Editing a minibinder against the kinase RsbW

The target was the serine/threonine-protein kinase RsbW from Nocardioides zeae.

Target sequence: MTTSPLSSPPPGWHVVDVPHSDEAARRTCDVVRGALEALHLPTHVLNDAVIVAGELVINAVEHGSPGPGDQIELAWSVEPSHVVLRVTDGGAGPAITVQPVSDDGLRGRGLAMVAAICDDWSVTRATGTTVTARIAL

Starting binder: MSKKELLDYLSKKAEKYGDSKYAMYLALKYALEDGSKDQFYRLEKFVKKYSNDPEFRKAFEEAKKILEKR

A model of the two together, with the target as the first chain:
């Protein structure tokens, strides 16, 4: 179990499970805001990341039917040129894979703000749906 | 309405909602609080195309007036 205030799970990545519920957006925004504020990122990047993370989680709640866990996995990483956000609907599915970028999933899932803010994103479909979004630093 | 009064209003609206409206009100609060015209204008594109919440649109227009007055 990690005790770091910044959370240090797998290298370079932070992972949080959020309930598949009406409160997911607020929980997600709070978690991401706290984590990224500690890193002293530019304010516009922080704000964009919080908004994108919330939209991704809401999309998973509204359009994703999770597996037995009733959880949504939220993950993020700060890379040299991007903040990367990833949301996977479904439980702790073992076979999550990343596939080439697909434009059709974002339009059909109501992710207009993600498309407006991010300069890159991808959608992969395995046990559940994973949306990965990248925000330029 | 003053900038401080509007920020307080947006905070209370964001706190009241725990869904997609939370993110919208928070985004507007952030843009107004920082004075970031770039983020504000990006949000304006979204508001025009996808928002049909009249209360949010009114708050957005109030924030626009404050940011454009300097």
């Amino acid at each position: 179990m990690t005790t770091s205030p910044l959370s240090s799970p797998p290298p370079g990545w932070h992972v949080v499970d959020v309930p598949h519920s009406d409160e997911a957006a607020r929980r997600t925004c709070d978690v991401v805001r706290g984590a990224l504020e500690a890193l002293h990122l530019p304010t516009h990047v922080l704000n964009d990341a919080v908004i994108v993370a919330g939209e991704l989680v809401i999309n998973a709640v509204e359009h994703g039917s999770p597996g037995p866990g009733d959880q949504i996995e939220l993950a993020w990483s700060v890379e040299p040129s991007h903040v990367v956000l990833r949301v996977t609907d479904g439980g702790a599915g073992p076979a999550i894979t990343v596939q080439p970028v697909s434009d059709d999933g974002l339009r059909g899932r109501g992710l207009a703000m993600v498309a407006a803010i991010c300069d890159d994103w991808s959608v992969t479909r395995a046990t559940g749906t994973t949306v990965t979004a990248r925000i330029a630093l | 309405m003053s900038k401080k009064e509007l920020l307080d209003y947006l905070s209370k609206k964001a706190e009241k909602y725990g869904d997609s409206k939370y993110a919208m009100y928070l985004a507007l609060k952030y843009a107004l609080e920082d004075g970031s015209k770039d983020q504000f204008y990006r949000l304006e594109k979204f508001v025009k195309k996808y928002s049909n919440d009249p209360e949010f649109r009114k708050a957005f227009e109030e924030a626009k007036k404050i940011l454009e007055k300097r």

Every structure and binding outcome described here was computed, not measured.

The first step was L26Q+Q39K. Binder L26 grazed target C29 and V50, while binder Q39 lay against target H44 and hydrogen-bonded to its backbone. The pair was expected to reduce affinity, and the starting design remained the current lead. The variant could not be placed reliably on the target. Losing the glutamine's hydrogen bond may have mattered, but the two edits were not separated.

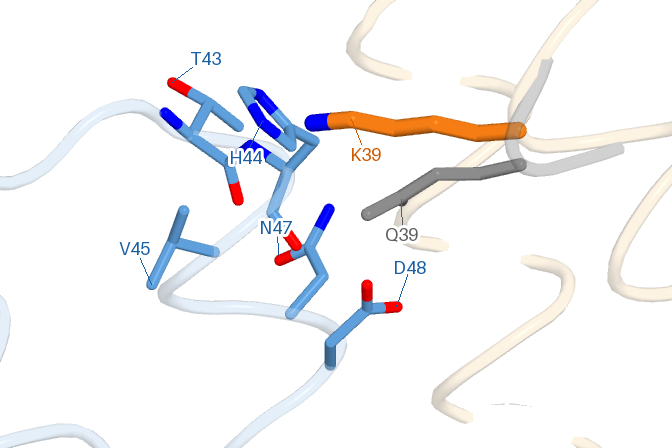
Q39K near target H44, N47 and D48, with the old side chain gray, the new one orange and target residues blue. The close-ups each come from a single predicted structure, whose polar contacts are dashed; the text goes by what most predictions agree on, which may be fewer bonds.

D19T changed a binder loop aspartate that just reached target I58. It was expected to reduce affinity and was dropped. No trustworthy binding mode emerged, and so faint an original contact did not explain the loss.

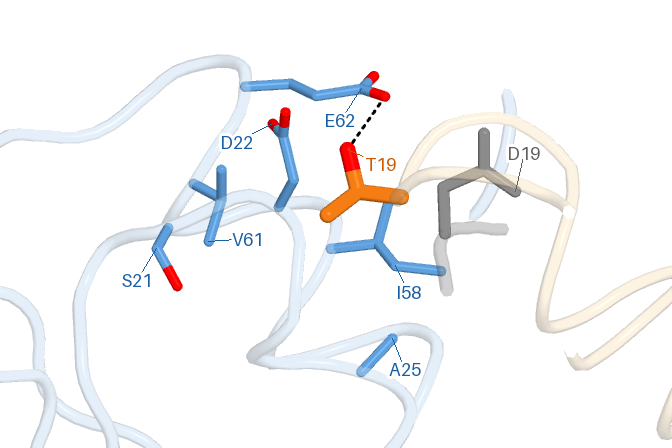
D19T beside target D22, I58 and E62.

D19M+S20W altered the same aspartate and its neighbor in the binder's second helix, both at the fringe of target I58. Reduced affinity was predicted, and neither edit was kept. The binder's placement was uncertain; perhaps there was too little room for two larger, hydrophobic side chains.

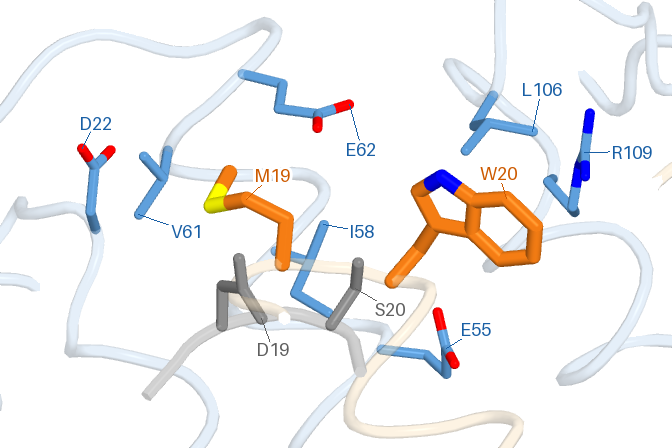
D19M+S20W near target E55, I58 and E62.

L26I swapped one isomer for another in the second helix, where the leucine lightly touched target C29 and V50. This too was expected to reduce affinity and was set aside. There was no dependable complex to inspect, but isoleucine branches closer to the backbone, so shape or helix preference may have been responsible.

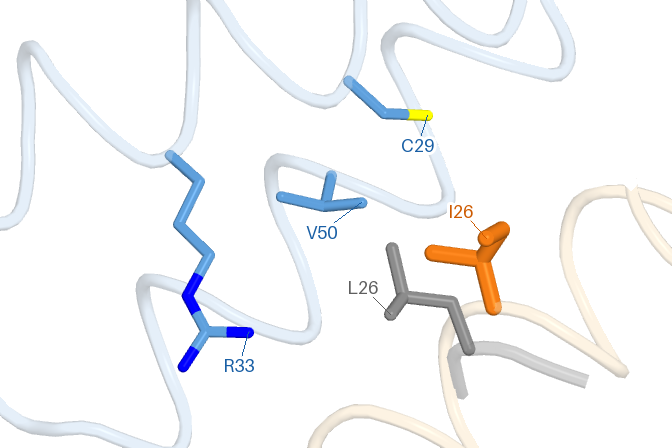
L26I beside target C29, R33 and V50.

In the binder's third helix, F46I replaced a ring that rested on target A112 and M113. Expected affinity was essentially unchanged, and the phenylalanine stayed. The isoleucine still met M113, but the binder shifted, losing the hydrogen bond from its D34 to target N47 and the packing of its R42 against target I117. An aliphatic side chain apparently sufficed on this nonpolar patch.

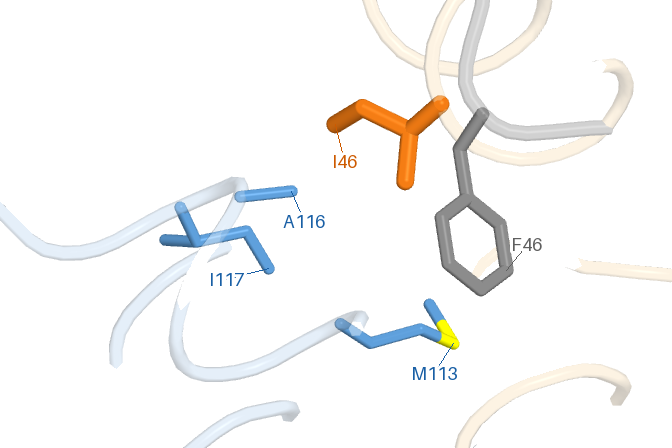
F46I with target M113, A116 and I117, the old binder overlaid on the new pose.

Y50R put a positive charge in place of a binder loop tyrosine that leaned on target A112. The edit was expected to reduce affinity and was discarded. It gave no convincing arrangement, and arginine was plausibly a poorer partner for an alanine than the ring had been.

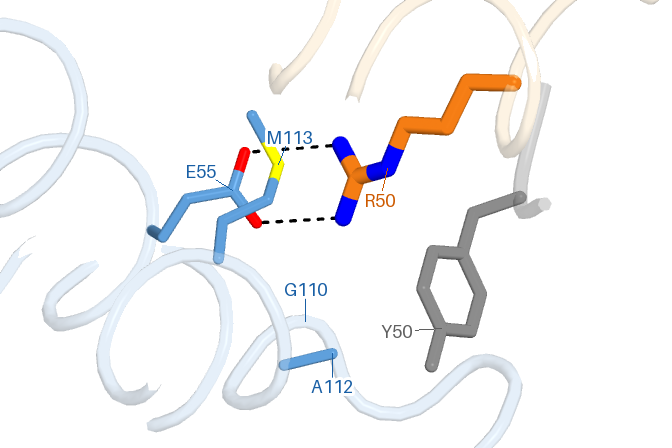
Y50R near target E55, A112 and M113.

D34H+Y50I replaced that tyrosine along with the second-helix aspartate that hydrogen-bonded to target N47. The prediction was for reduced affinity, so the current lead stood. With the binding mode unresolved, the loss of either original contact could have been the cause.

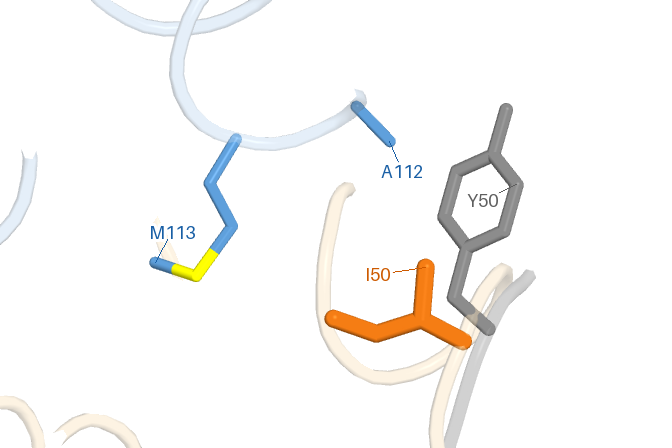
Y50I beside target A112 and M113, overlaid on the earlier pose.

Y22F removed the hydroxyl from a second-helix tyrosine that sat against target C29. This edit was expected to enhance affinity, and the variant became the current lead. The phenylalanine contacted target A25, C29, G54 and I58, although binder F46 lost touch with target M113. The ring probably settled more easily into this largely nonpolar site without a hydroxyl to bury.

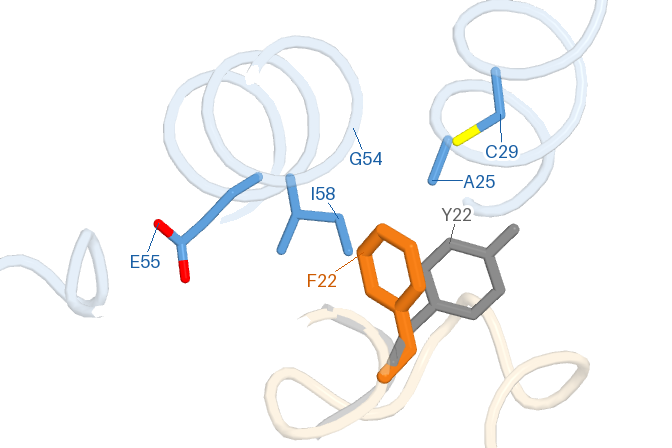
Y22F among target A25, C29, G54 and I58, the old binder overlaid on the new pose.

Y17R+F22Y restored that hydroxyl and replaced a binder loop tyrosine lying against target A25 and R26. Together they were expected to reduce affinity sharply, and both were rejected. No reliable complex was obtained. Undoing the previous gain presumably contributed, while the arginine's share was not isolated.

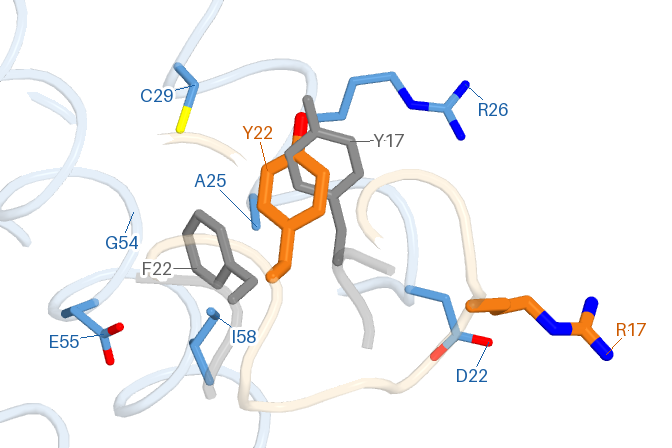
Y17R+F22Y near target A25, R26, C29 and I58.

R42K changed a third-helix arginine that formed a salt bridge with target D48 and lay along target A116 and I117. Affinity was expected to fall, so the arginine was retained. The lysine held no steady contact with the target, and binder F46 traded target A116 for M113. Charge alone seemed insufficient; arginine's longer reach and flat guanidinium group probably let it pair and pack at once.

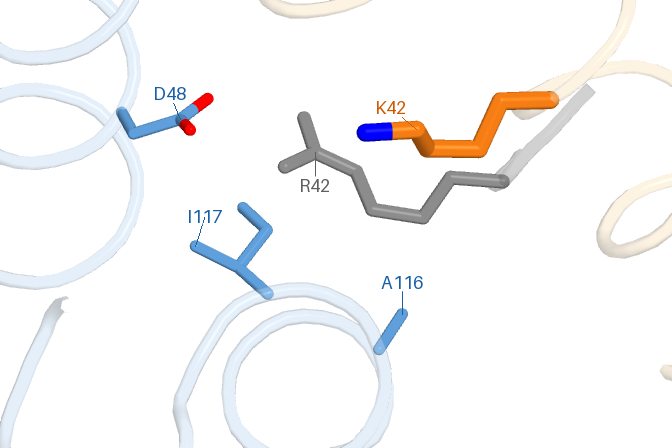
R42K beside target D48, A116 and I117.

The next step was K49G+F56M. Binder K49, in the third helix, sat near the like charge of target R107, whereas binder F56, in the fourth, had no consistent target contact. The pair was expected to enhance affinity greatly, and both edits entered the current lead. The binder shifted, and its G49 backbone hydrogen-bonded to target R109, while its M56 still made no lasting contact. Binder F22, A27 and Q39 gained packing against target R26, I51 and H44, respectively; F22 left target G54 and I58, and binder L26 left I51. Relief of charge repulsion was a plausible explanation, though an effect of M56 on the binder's fold could not be excluded.

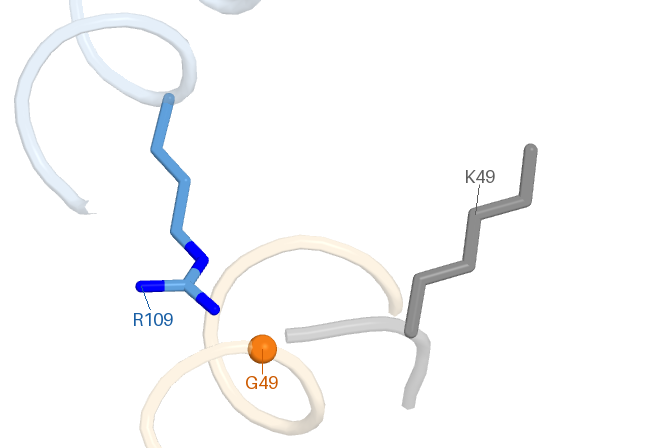
K49G beside target R109, the old binder overlaid on the new pose.

Y30I+F46M replaced two binder rings. Y30, in the second helix, hydrogen-bonded to target R33 and packed against R33, N47, V50 and I51; F46 covered target A112, M113 and A116. A large reduction in affinity was expected, and the pair was not carried forward. In a shifted complex, the isoleucine lacked the hydrogen bond and the I51 contact, and the methionine met target I117 instead of the ring's partners. Binder Q39 gained contact with target N47, but binder G49 and Y50 both let go of target R109. The earlier tolerance of F46I hinted that losing Y30 mattered more, though that step involved a different side chain and an earlier design.

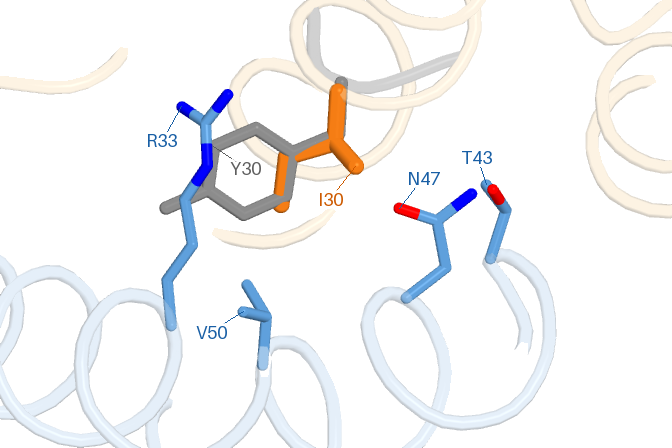
Y30I with target R33, N47 and V50, the old binder overlaid on the new pose.

G18K+R42Y changed a binder loop glycine that skimmed target D22 and I58, plus the arginine that paired with target D48 and touched I117. These edits were expected to reduce affinity substantially and were abandoned. The variant had no well-defined position on the target. Losing the salt bridge was a likely factor, consistent with R42K, but the new lysine may also have contributed.

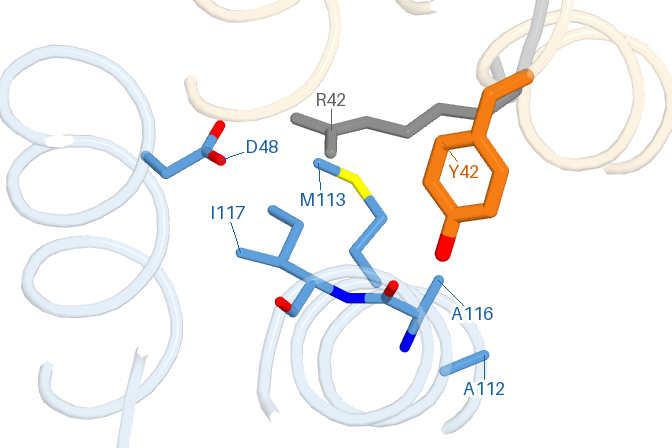
R42Y near target D48, A116 and I117, overlaid on the earlier pose.

S20W was then tried alone, at a serine in marginal contact with target E55, I58 and L106. Predicted affinity dropped steeply, leaving the current lead in place. The complex could not be modelled with confidence; the bulky indole probably did not fit where the serine had.

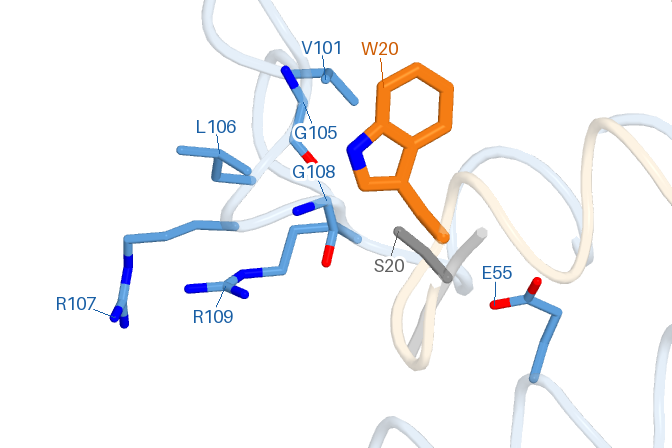
S20W near target E55, L106 and R109.

F22S+Y30E replaced the binder ring lying on target A25, R26 and C29 and the one spanning target R33, N47, V50 and I51. The combination was expected to reduce affinity severely and was not kept. No credible binding mode remained. Removing so much aromatic surface likely cost more than any pairing of the glutamate with target R33 could repay.

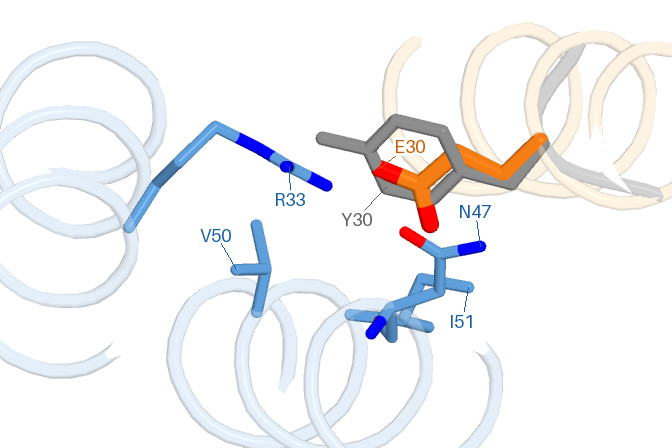
Y30E near target R33, N47, V50 and I51, overlaid on the earlier pose.

G18T added a small, branched side chain at the loop glycine that brushed target D22 and I58. It was expected to enhance affinity and joined the current lead. The threonine packed against target D22. Binder S20 gained a hydrogen bond to target E55, and binder L26 and D34 picked up target I51 and T43, respectively, while binder Y50 lost target L106. The threonine may have filled a small gap and steadied the loop leading into the second helix.

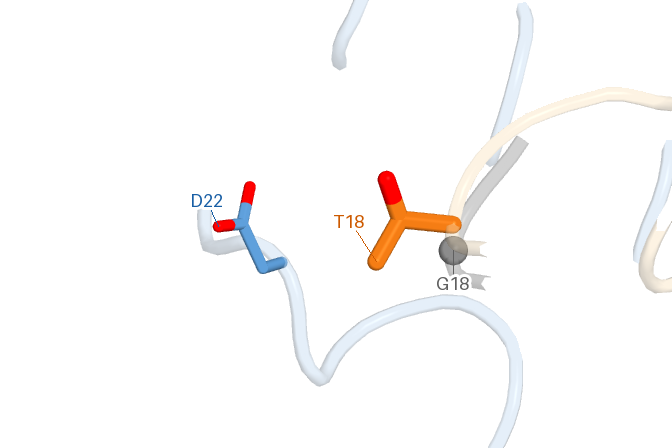
G18T beside target D22.

The best design overall carried G18T+Y22F+K49G+F56M. Its interface was modelled confidently, and its expected affinity was far above that of the start.

Final binder: MSKKELLDYLSKKAEKYTDSKFAMYLALKYALEDGSKDQFYRLEKFVKGYSNDPEMRKAFEEAKKILEKR

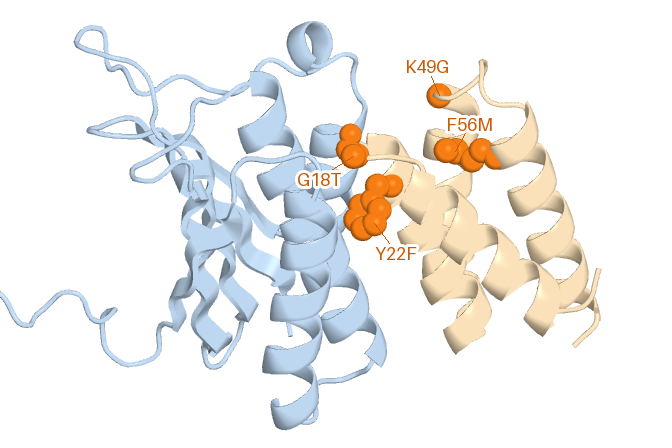
The final complex, with the target pale blue, the binder pale orange and side chains that differ from the start as orange spheres.

For this target, the predictions favored an interface carried by the binder's second and third helices. On the second, they preferred phenylalanine to tyrosine at position 22, against target A25, R26 and C29, and retained tyrosine at 30, bonded to target R33 and covering N47, V50 and I51. Leucine suited binder position 26, and a small serine suited 20, next to target E55. On the third helix, they favored arginine at 42 for target D48 and a hydrophobic side chain at 46 for the patch around target M113, with binder Q39 hydrogen-bonding to target H44 and N47. At the edges, threonine was preferred to glycine at binder position 18, and tyrosine to arginine at 50. Glycine at 49, near target R107 and R109, was favored too, though it was tested only alongside F56M. The predictions argued against bulk at binder position 20, lysine at 42 and stripping the rings from 22 and 30 together, and more tentatively against a positive charge at 49.